Biochemist: The target is an Rrf2 family transcriptional regulator from Bacteroidota: MNKFPSISEASSIAIHSLALVANHRGSINVNQMAKKTGFSRNHIAKVMQLLVRQGYLRSGRGPKGGFELLKEAGKVNLLEIIELIEGKMEHSFCGIDEGRCPFESCVFGNLPAEFSERFRKFYENRKISEIKLENNTELNKN

The starting binder is a nanobody, numbered sequentially along its chain: EVQLVESGGGVVQPGGSLRLSCVASRITFSDNGMAWYRQTPGNQRDWLATITFVGYADYADSVKGRFTVSRDNAKNTVYLQMNSLRPEDTALYYCRDFAYDYWGQGTLVTVSS

Predicted structure:
């Protein structure tokens, strides 16, 4: 069954962790990331290794070593991270193979295409550098 | 063991073009980000371009607009298309595999009149 575009836990970890690395003075390690985000340490570690293998991060020595950016935070958009993890965002909405549809126009109308285009445009224009770390003091929730 | 072999270097006049290749063996090349660097005698290697395994590329300001990195994962090959070459582009050019921190032997590019 096809679903609307969404962000997996792995993509969420990648983006939140990159934003933490970009906002942190010095390096930040997996334990610190887990404390701040609540994601499992093992899942964070797997995602961080992927980002290291792609040249986004450098890791320090040993298991207590942290991560630092290898790329400028202003050059990294969210779409490239999402597509690194999810693959290109070109999934069919309806499940019918390309070229087999018997209808003159899509039975779902333009909405699936519009969602995909809005999703892509929004995230290709949002950079890691734009994500700010909020103060840890009590926030006025009212 | 991963072996990275660069090729395509040579002598070219200012304004000319060259296409470098980097071929990897023995691993899943397509899982790794790759980069191009260059080095002049007595200096550290300078980063030029990076490309992720899905094809997102980034460039140093000194080469942006003149150099293009690309990859063919089926052939385990990364390319560097160098256009509008200048004498300061004369260097030994290396490719790098981020996952294993491997480097090739380099291929020499000389830009001279």
């Amino acid at each position: 069954m096809n679903k609307f575009p969404s962000i997996s836990e792995a993509s969420s970890i990648a983006i939140h962790s990159l934003a933490l690395v970009a906002n942190h003075r010095g390096s930040i390690n997996v334990n610190q990331m887990a404390k701040k985000t609540g994601f499992s340490r093992n899942h964070i570690a797997k995602v961080m290794q992927l980002l290291v293998r792609q040249g986004y991060l450098r890791s320090g020595r040993g298991p207590k070593g942290g991560f630092e950016l290898l790329k400028e935070a202003g050059k990294v958009n969210l779409l490239e991270i999402i597509e690194l993890i999810e693959g290109k965002m070109e999934h069919s909405f309806c499940g019918i193979d390309e070229g087999r549809c018997p209808f003159e126009s899509c039975v779902f109308g333009n909405l699936p295409a519009e969602f995909s285009e809005r999703f892509r445009k929004f995230y290709e224009n949002r950079k890691i550098s734009e994500i700010k770390l909020e103060n840890n003091t009590e926030l006025n929730k009212n | 063991e991963v072996q990275l072999v660069e090729s395509g270097g040579g002598v070219v006049q200012p304004g000319g073009s060259l296409r470098l290749s980097c071929v990897a063996s023995r691993i899943t090349f397509s899982d790794n980000g790759m980069a191009w660097y260059r080095q002049t005698p007595g200096n550290q290697r300078d980063w030029l371009a990076t490309i992720t395994f899905v094809g997102y590329a980034d460039y140093a300001d000194s080469v942006k607009g003149r150099f293009t990195v690309s990859r063919d994962n089926a052939k385990n090959t990364v390319y560097l298309q160098m256009n509008s070459l200048r004498p300061e582009d004369t260097a030994l050019y290396y490719c790098r595999d981020f996952a294993y921190d491997y480097w090739g032997q380099g291929t020499l590019v000389t830009v001279s009149s």

Structural biologist: All structures and binding effects here are predictions from modelled interfaces, not measurements.

Biochemist: The binder's T52, in CDR2, packs against the target's Y56. Would T52R disrupt binding?

Structural biologist: Yes, predicted binding is severely disrupted, so the starting design remains our baseline, the best so far. The variant has no reliable pose. A long, charged arginine probably cannot fit where the compact threonine meets the aromatic ring.

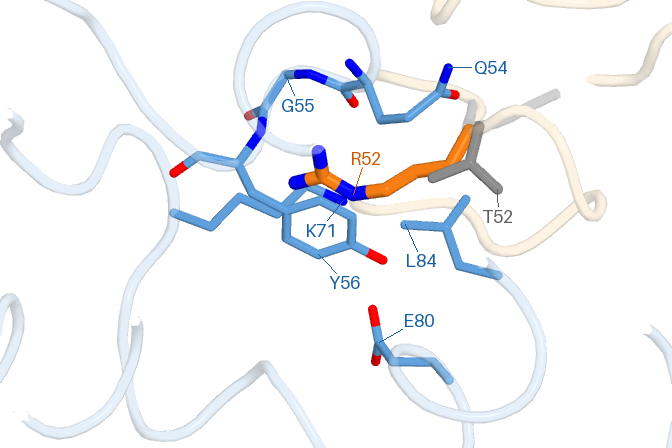
T52R laid onto the earlier pose, with the old side chain gray, the new one orange and target residues, including Q54, Y56 and K71, blue. Dashes in these pictures mark polar contacts in a single prediction; the text counts only contacts that most of the models share.

Biochemist: The binder's D31, in CDR1, hydrogen-bonds through its backbone to the target's Q54, while its V54, in CDR2, rests on target L84. How's binding affected by D31Y with V54Y?

Structural biologist: Very negatively, the prediction says, and no convincing complex emerges. Either tyrosine could be too bulky for its site, but their effects can't be separated.

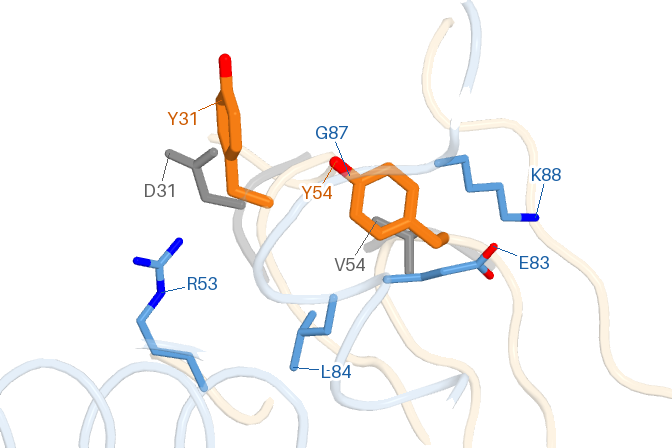
V54Y and D31Y, with target R53, E83, L84 and K88.

Biochemist: The backbone of binder Y59 hydrogen-bonds to target K75, and A99 in CDR3 lies against target R53. Where does a design with Y59W and A99V land relative to the baseline?

Structural biologist: Far below it in predicted binding. Its placement on the target is uncertain. Both changes add bulk, so crowding is plausible at either position.

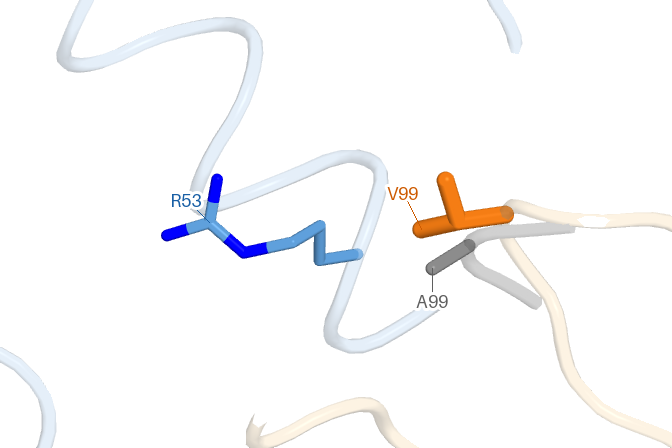
A99V beside target R53.

Biochemist: The binder's G33, in CDR1, makes backbone hydrogen bonds to target Q54 and to the backbone of R53. How does G33K alter recognition?

Structural biologist: Modelled recognition worsens sharply, leaving no dependable pose. Having no side chain, glycine lets two backbones approach closely. Lysine would probably hold them apart, and it brings positive charge near R53.

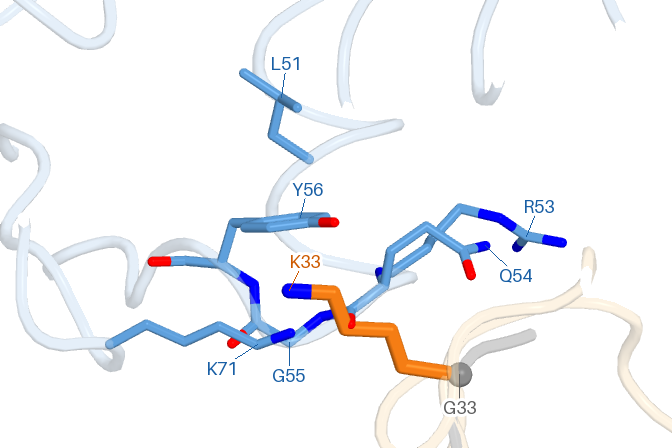
G33K laid onto the earlier pose, near target R53, Q54, G55 and Y56.

Biochemist: The binder's T50, in CDR2, only grazes target Q54 and K71. Where does T50Y stand against the baseline?

Structural biologist: Far behind in predicted binding, with no trustworthy arrangement of the two proteins. Light contact need not mean spare room, and the gap may be too narrow for a ring.

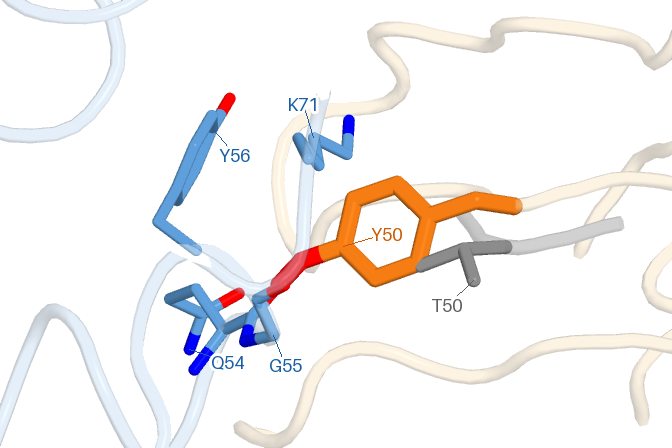
T50Y with target Q54, G55, Y56 and K71.

Biochemist: Take the binder's V54 again, resting on target L84. Would V54I outcompete the baseline?

Structural biologist: Yes, it is predicted to, and it becomes the new baseline. I54 packs against target E83, L84 and K88, and its backbone hydrogen-bonds to K88. Elsewhere, binder F98 gains contact with target L70, while binder F53 loses its packing on target Q54 and L84. One extra carbon seems to extend the hydrophobic contact while keeping valine's branched shape.

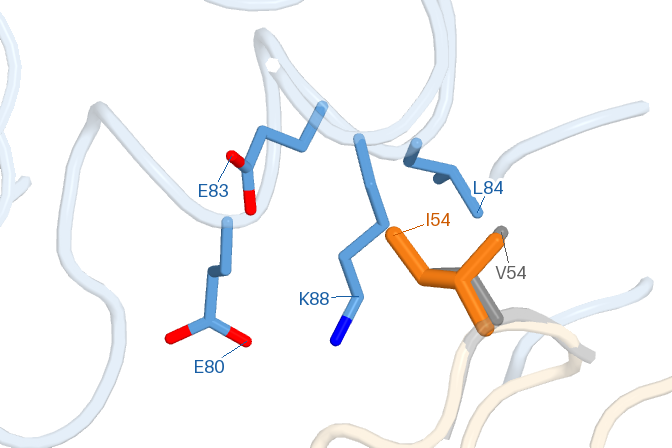
V54I with target E80, E83, L84 and K88.

Biochemist: Binder Y59 has its backbone bond to target K75, and F98 in CDR3 lies over target R53, G55 and L70. Would Y59I with F98S disrupt binding?

Structural biologist: Yes, predicted binding is weaker. I59 only brushes K75, and S98 makes scant contact with target V52, R53 and G55. Serine probably cannot replace the ring's broad surface, though the lost bond at 59 may matter too.

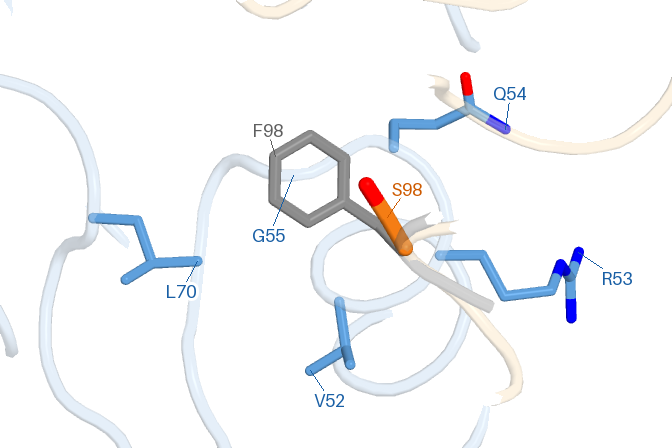
F98S with target V52, R53, G55 and L70.

Biochemist: The binder's D58, in CDR2, forms a salt bridge with target K75. How's binding affected by D58N?

Structural biologist: Positively, in the model, so N58 joins I54 in the baseline. It gives up the salt bridge, but hydrogen-bonds to the backbone of target A73 and packs on A73 and G74. Binder framework residues Y37 and W47 now press against target E72, with Y37 also hydrogen-bonding to it. Binder T50 loses contact with K71, and Y59 its bond to K75. Asparagine can donate a hydrogen bond, and shedding the negative charge may ease the approach to E72.

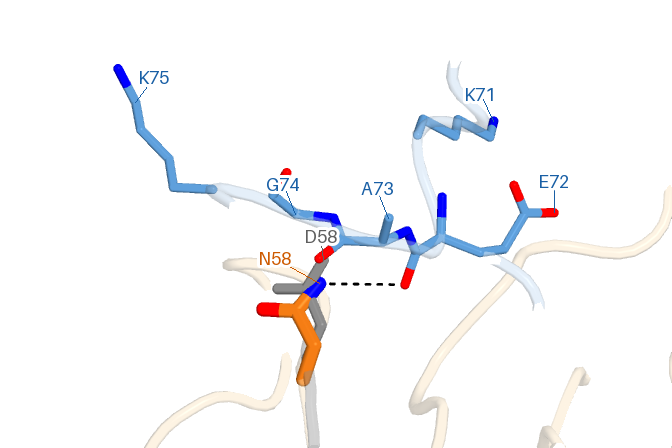
D58N with target E72, A73, G74 and K75.

Biochemist: Binder D31 keeps its backbone bond to target Q54, and F98 now covers target Q54, G55, L70 and E72. Where does D31F with F98L land?

Structural biologist: Far below the baseline, as predicted binding goes. No credible pose is found. Adding a ring at the polar position 31 or removing one at 98 could each be costly, and this pair can't tell us which.

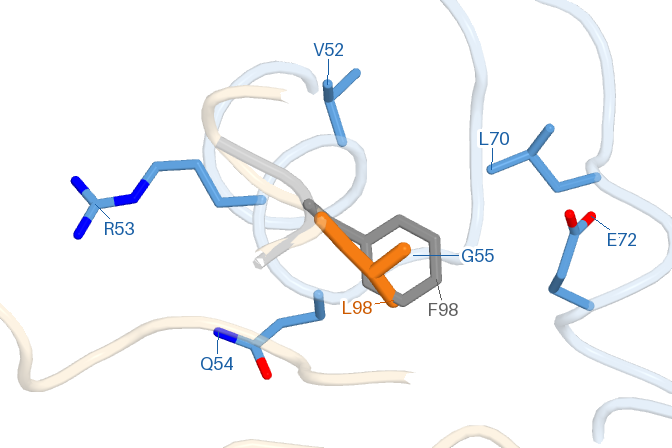
F98L laid onto the earlier pose, with target Q54, G55, L70 and E72.

Biochemist: Binder N58 bonds to the backbone of target A73 and nestles against A73 and G74. How does N58Y alter recognition?

Structural biologist: Predicted recognition becomes much worse. Y58 does hydrogen-bond to target Y56 and E80 and pack against both and K71, while binder D61 gains a salt bridge with K75. But the A73 bond goes, as do the links from binder Y37 and T50 to target E72. The ring seems to shift the binder away from more valuable contacts.

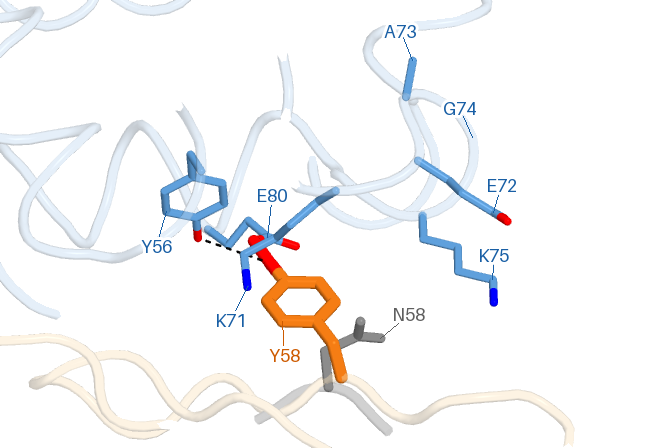
N58Y with target Y56, K71, E72, A73 and E80.

Biochemist: With binder D31 bonded to target Q54 and N58 to A73, where does D31K with N58T stand?

Structural biologist: Behind the baseline in predicted binding. K31 retains the backbone bond, and T58 still bonds to and packs on A73. However, the packing on G74 is lost, as is binder F98's on Q54. Threonine may cover the loop less fully, or lysine may be unwelcome near target R53; neither change is isolated.

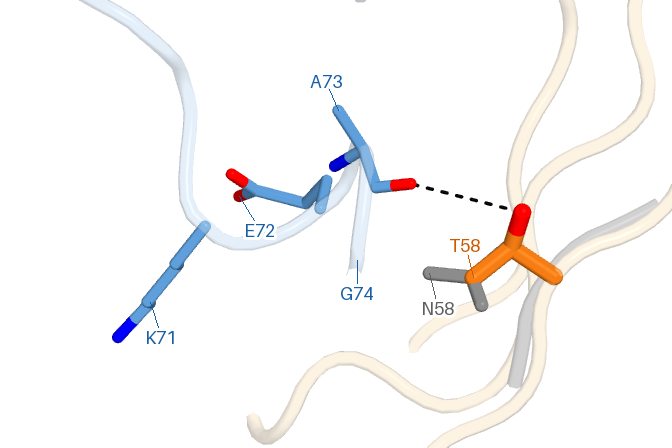
N58T with target K71, E72, A73 and G74.

Biochemist: What about N58S alone, at that same contact with target A73 and G74? Would it outcompete the baseline?

Structural biologist: No, it is expected to lose. S58 merely skims target K71, and binder Y37 and W47 let go of E72. Binder T50 gains packing on K71 and D61 a salt bridge with K75, apparently without compensating. Serine is probably too short to hold the A73 backbone.

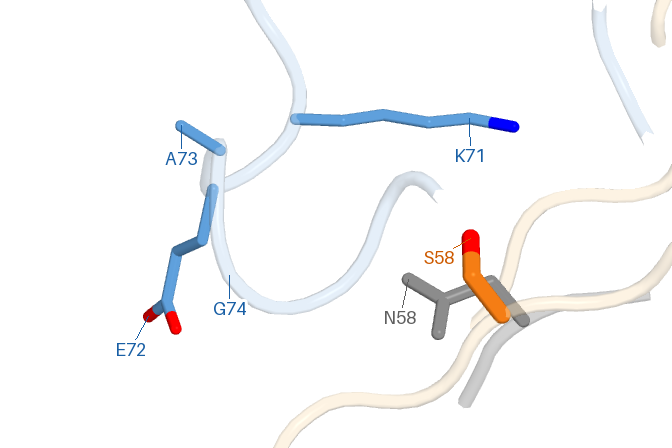
N58S with target K71, E72, A73 and G74.

Biochemist: Binder F98 spans target Q54, G55, L70 and E72. Would F98K disrupt binding?

Structural biologist: Yes, badly, according to the prediction, and the pose becomes unreliable. Lysine might in principle pair with E72, but a flexible, charged chain is probably a poor substitute for a flat ring against G55 and L70.

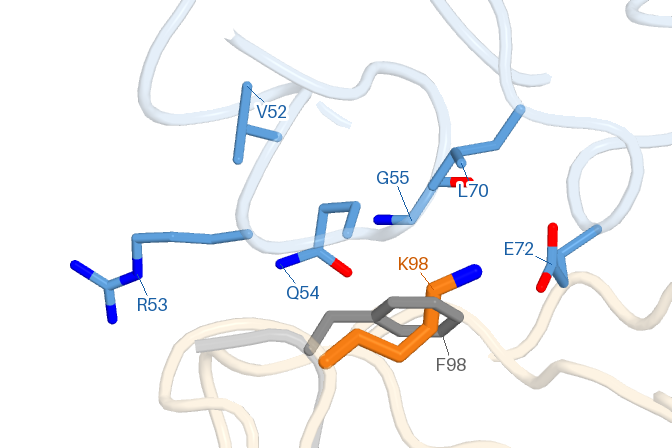
F98K laid onto the earlier pose, with target Q54, G55, L70 and E72.

Biochemist: The binder's N32, in CDR1, hydrogen-bonds to target R53, and N58 holds A73 and G74. How's binding affected by N32S with N58K?

Structural biologist: Positively, by prediction, and both changes enter the baseline. S32 has only faint contact with target R53 and Q54. K58 hydrogen-bonds to the backbone at target A73 and K75 and forms a salt bridge with E80. A long, slender, positive side chain plausibly suits backbone oxygens with an acid nearby, although the gain can only be credited to the pair.

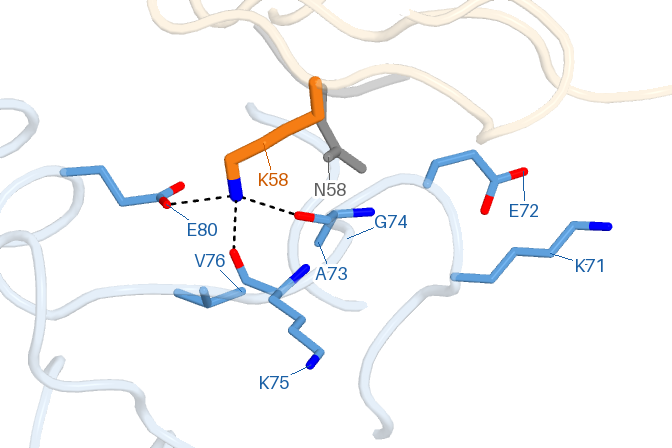
N58K with target E72, A73, K75 and E80.

Biochemist: The binder's Y100, in CDR3, hardly reaches target R53. Where does Y100W land?

Structural biologist: On par in predicted binding, so the baseline keeps its tyrosine. W100 makes no lasting contact with the target. The position probably lies too far toward the edge for a larger ring to matter.

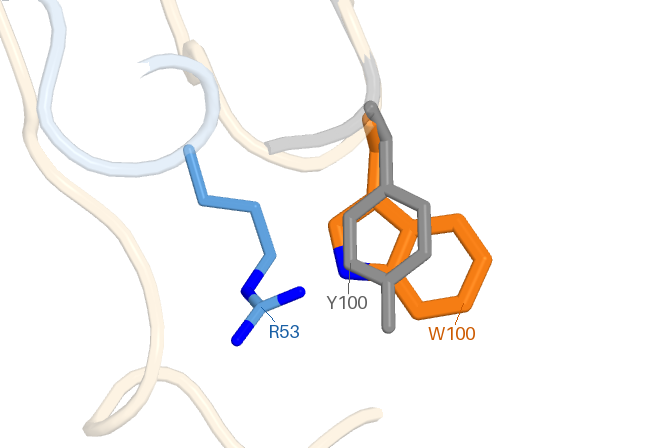
Y100W with target R53.

Biochemist: Binder F98 still lies across target Q54, G55, L70 and E72. How does F98L by itself alter recognition?

Structural biologist: Recognition is predicted to worsen. L98 only lightly touches target R53, Q54 and G55. Target E72 also loses packing from binder Y37, a backbone bond from T50 and a salt bridge from R96. The ring seems to support that whole network, which hydrophobicity alone doesn't preserve. The drop is smaller than with D31F included, hinting that D31F has its own cost, though the baselines differ.

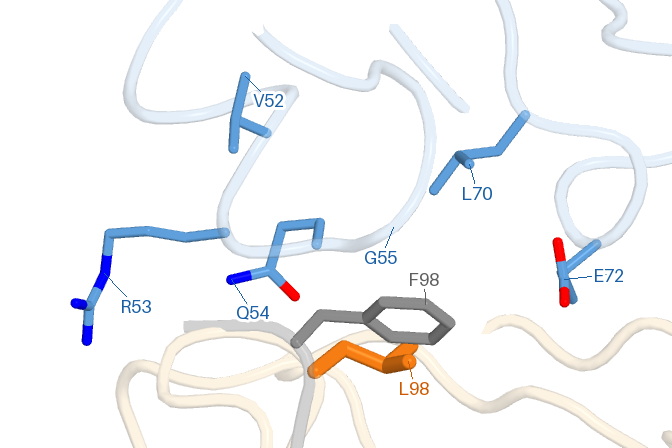
F98L with target R53, Q54, G55, L70 and E72.

Biochemist: Which design is best overall?

Structural biologist: The one carrying N32S, V54I and D58K. Its predicted binding is far better than the start's, with moderate confidence in the interface. Its sequence is: EVQLVESGGGVVQPGGSLRLSCVASRITFSDSGMAWYRQTPGNQRDWLATITFIGYAKYADSVKGRFTVSRDNAKNTVYLQMNSLRPEDTALYYCRDFAYDYWGQGTLVTVSS

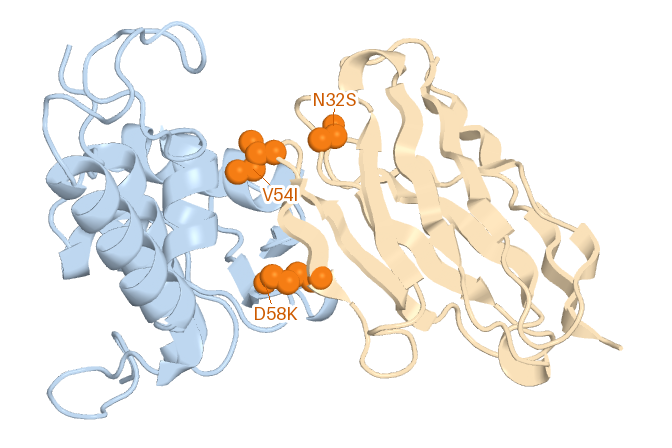
The whole final complex, target pale blue and binder pale orange, with side chains that differ from the start as orange spheres.

Biochemist: So what does this target want from a binder?

Structural biologist: The predictions favor a close fit around target R53 to Y56. Binder G33 brings the backbones together, D31 forms a salt bridge with R53, and A99, F53 and T52 pack on R53, Q54 and Y56 respectively. A medium, branched hydrophobe, isoleucine, suits binder position 54 against target E83 and L84, with the binder's own Y56 alongside on E80 and E83.

At binder 58, they favor a hydrogen-bond donor that reaches the A73 backbone: asparagine, or lysine alongside S32, which also engages E80. At 98 they favor phenylalanine's flat ring, with binder Y37, W47, T50 and R96 gathered around target E72.

They argue against large side chains at binder 33, 50 and 52, tyrosine or serine at 58, and losing the ring at 98. Aromatics at 31 also look risky, though they appear only in paired changes.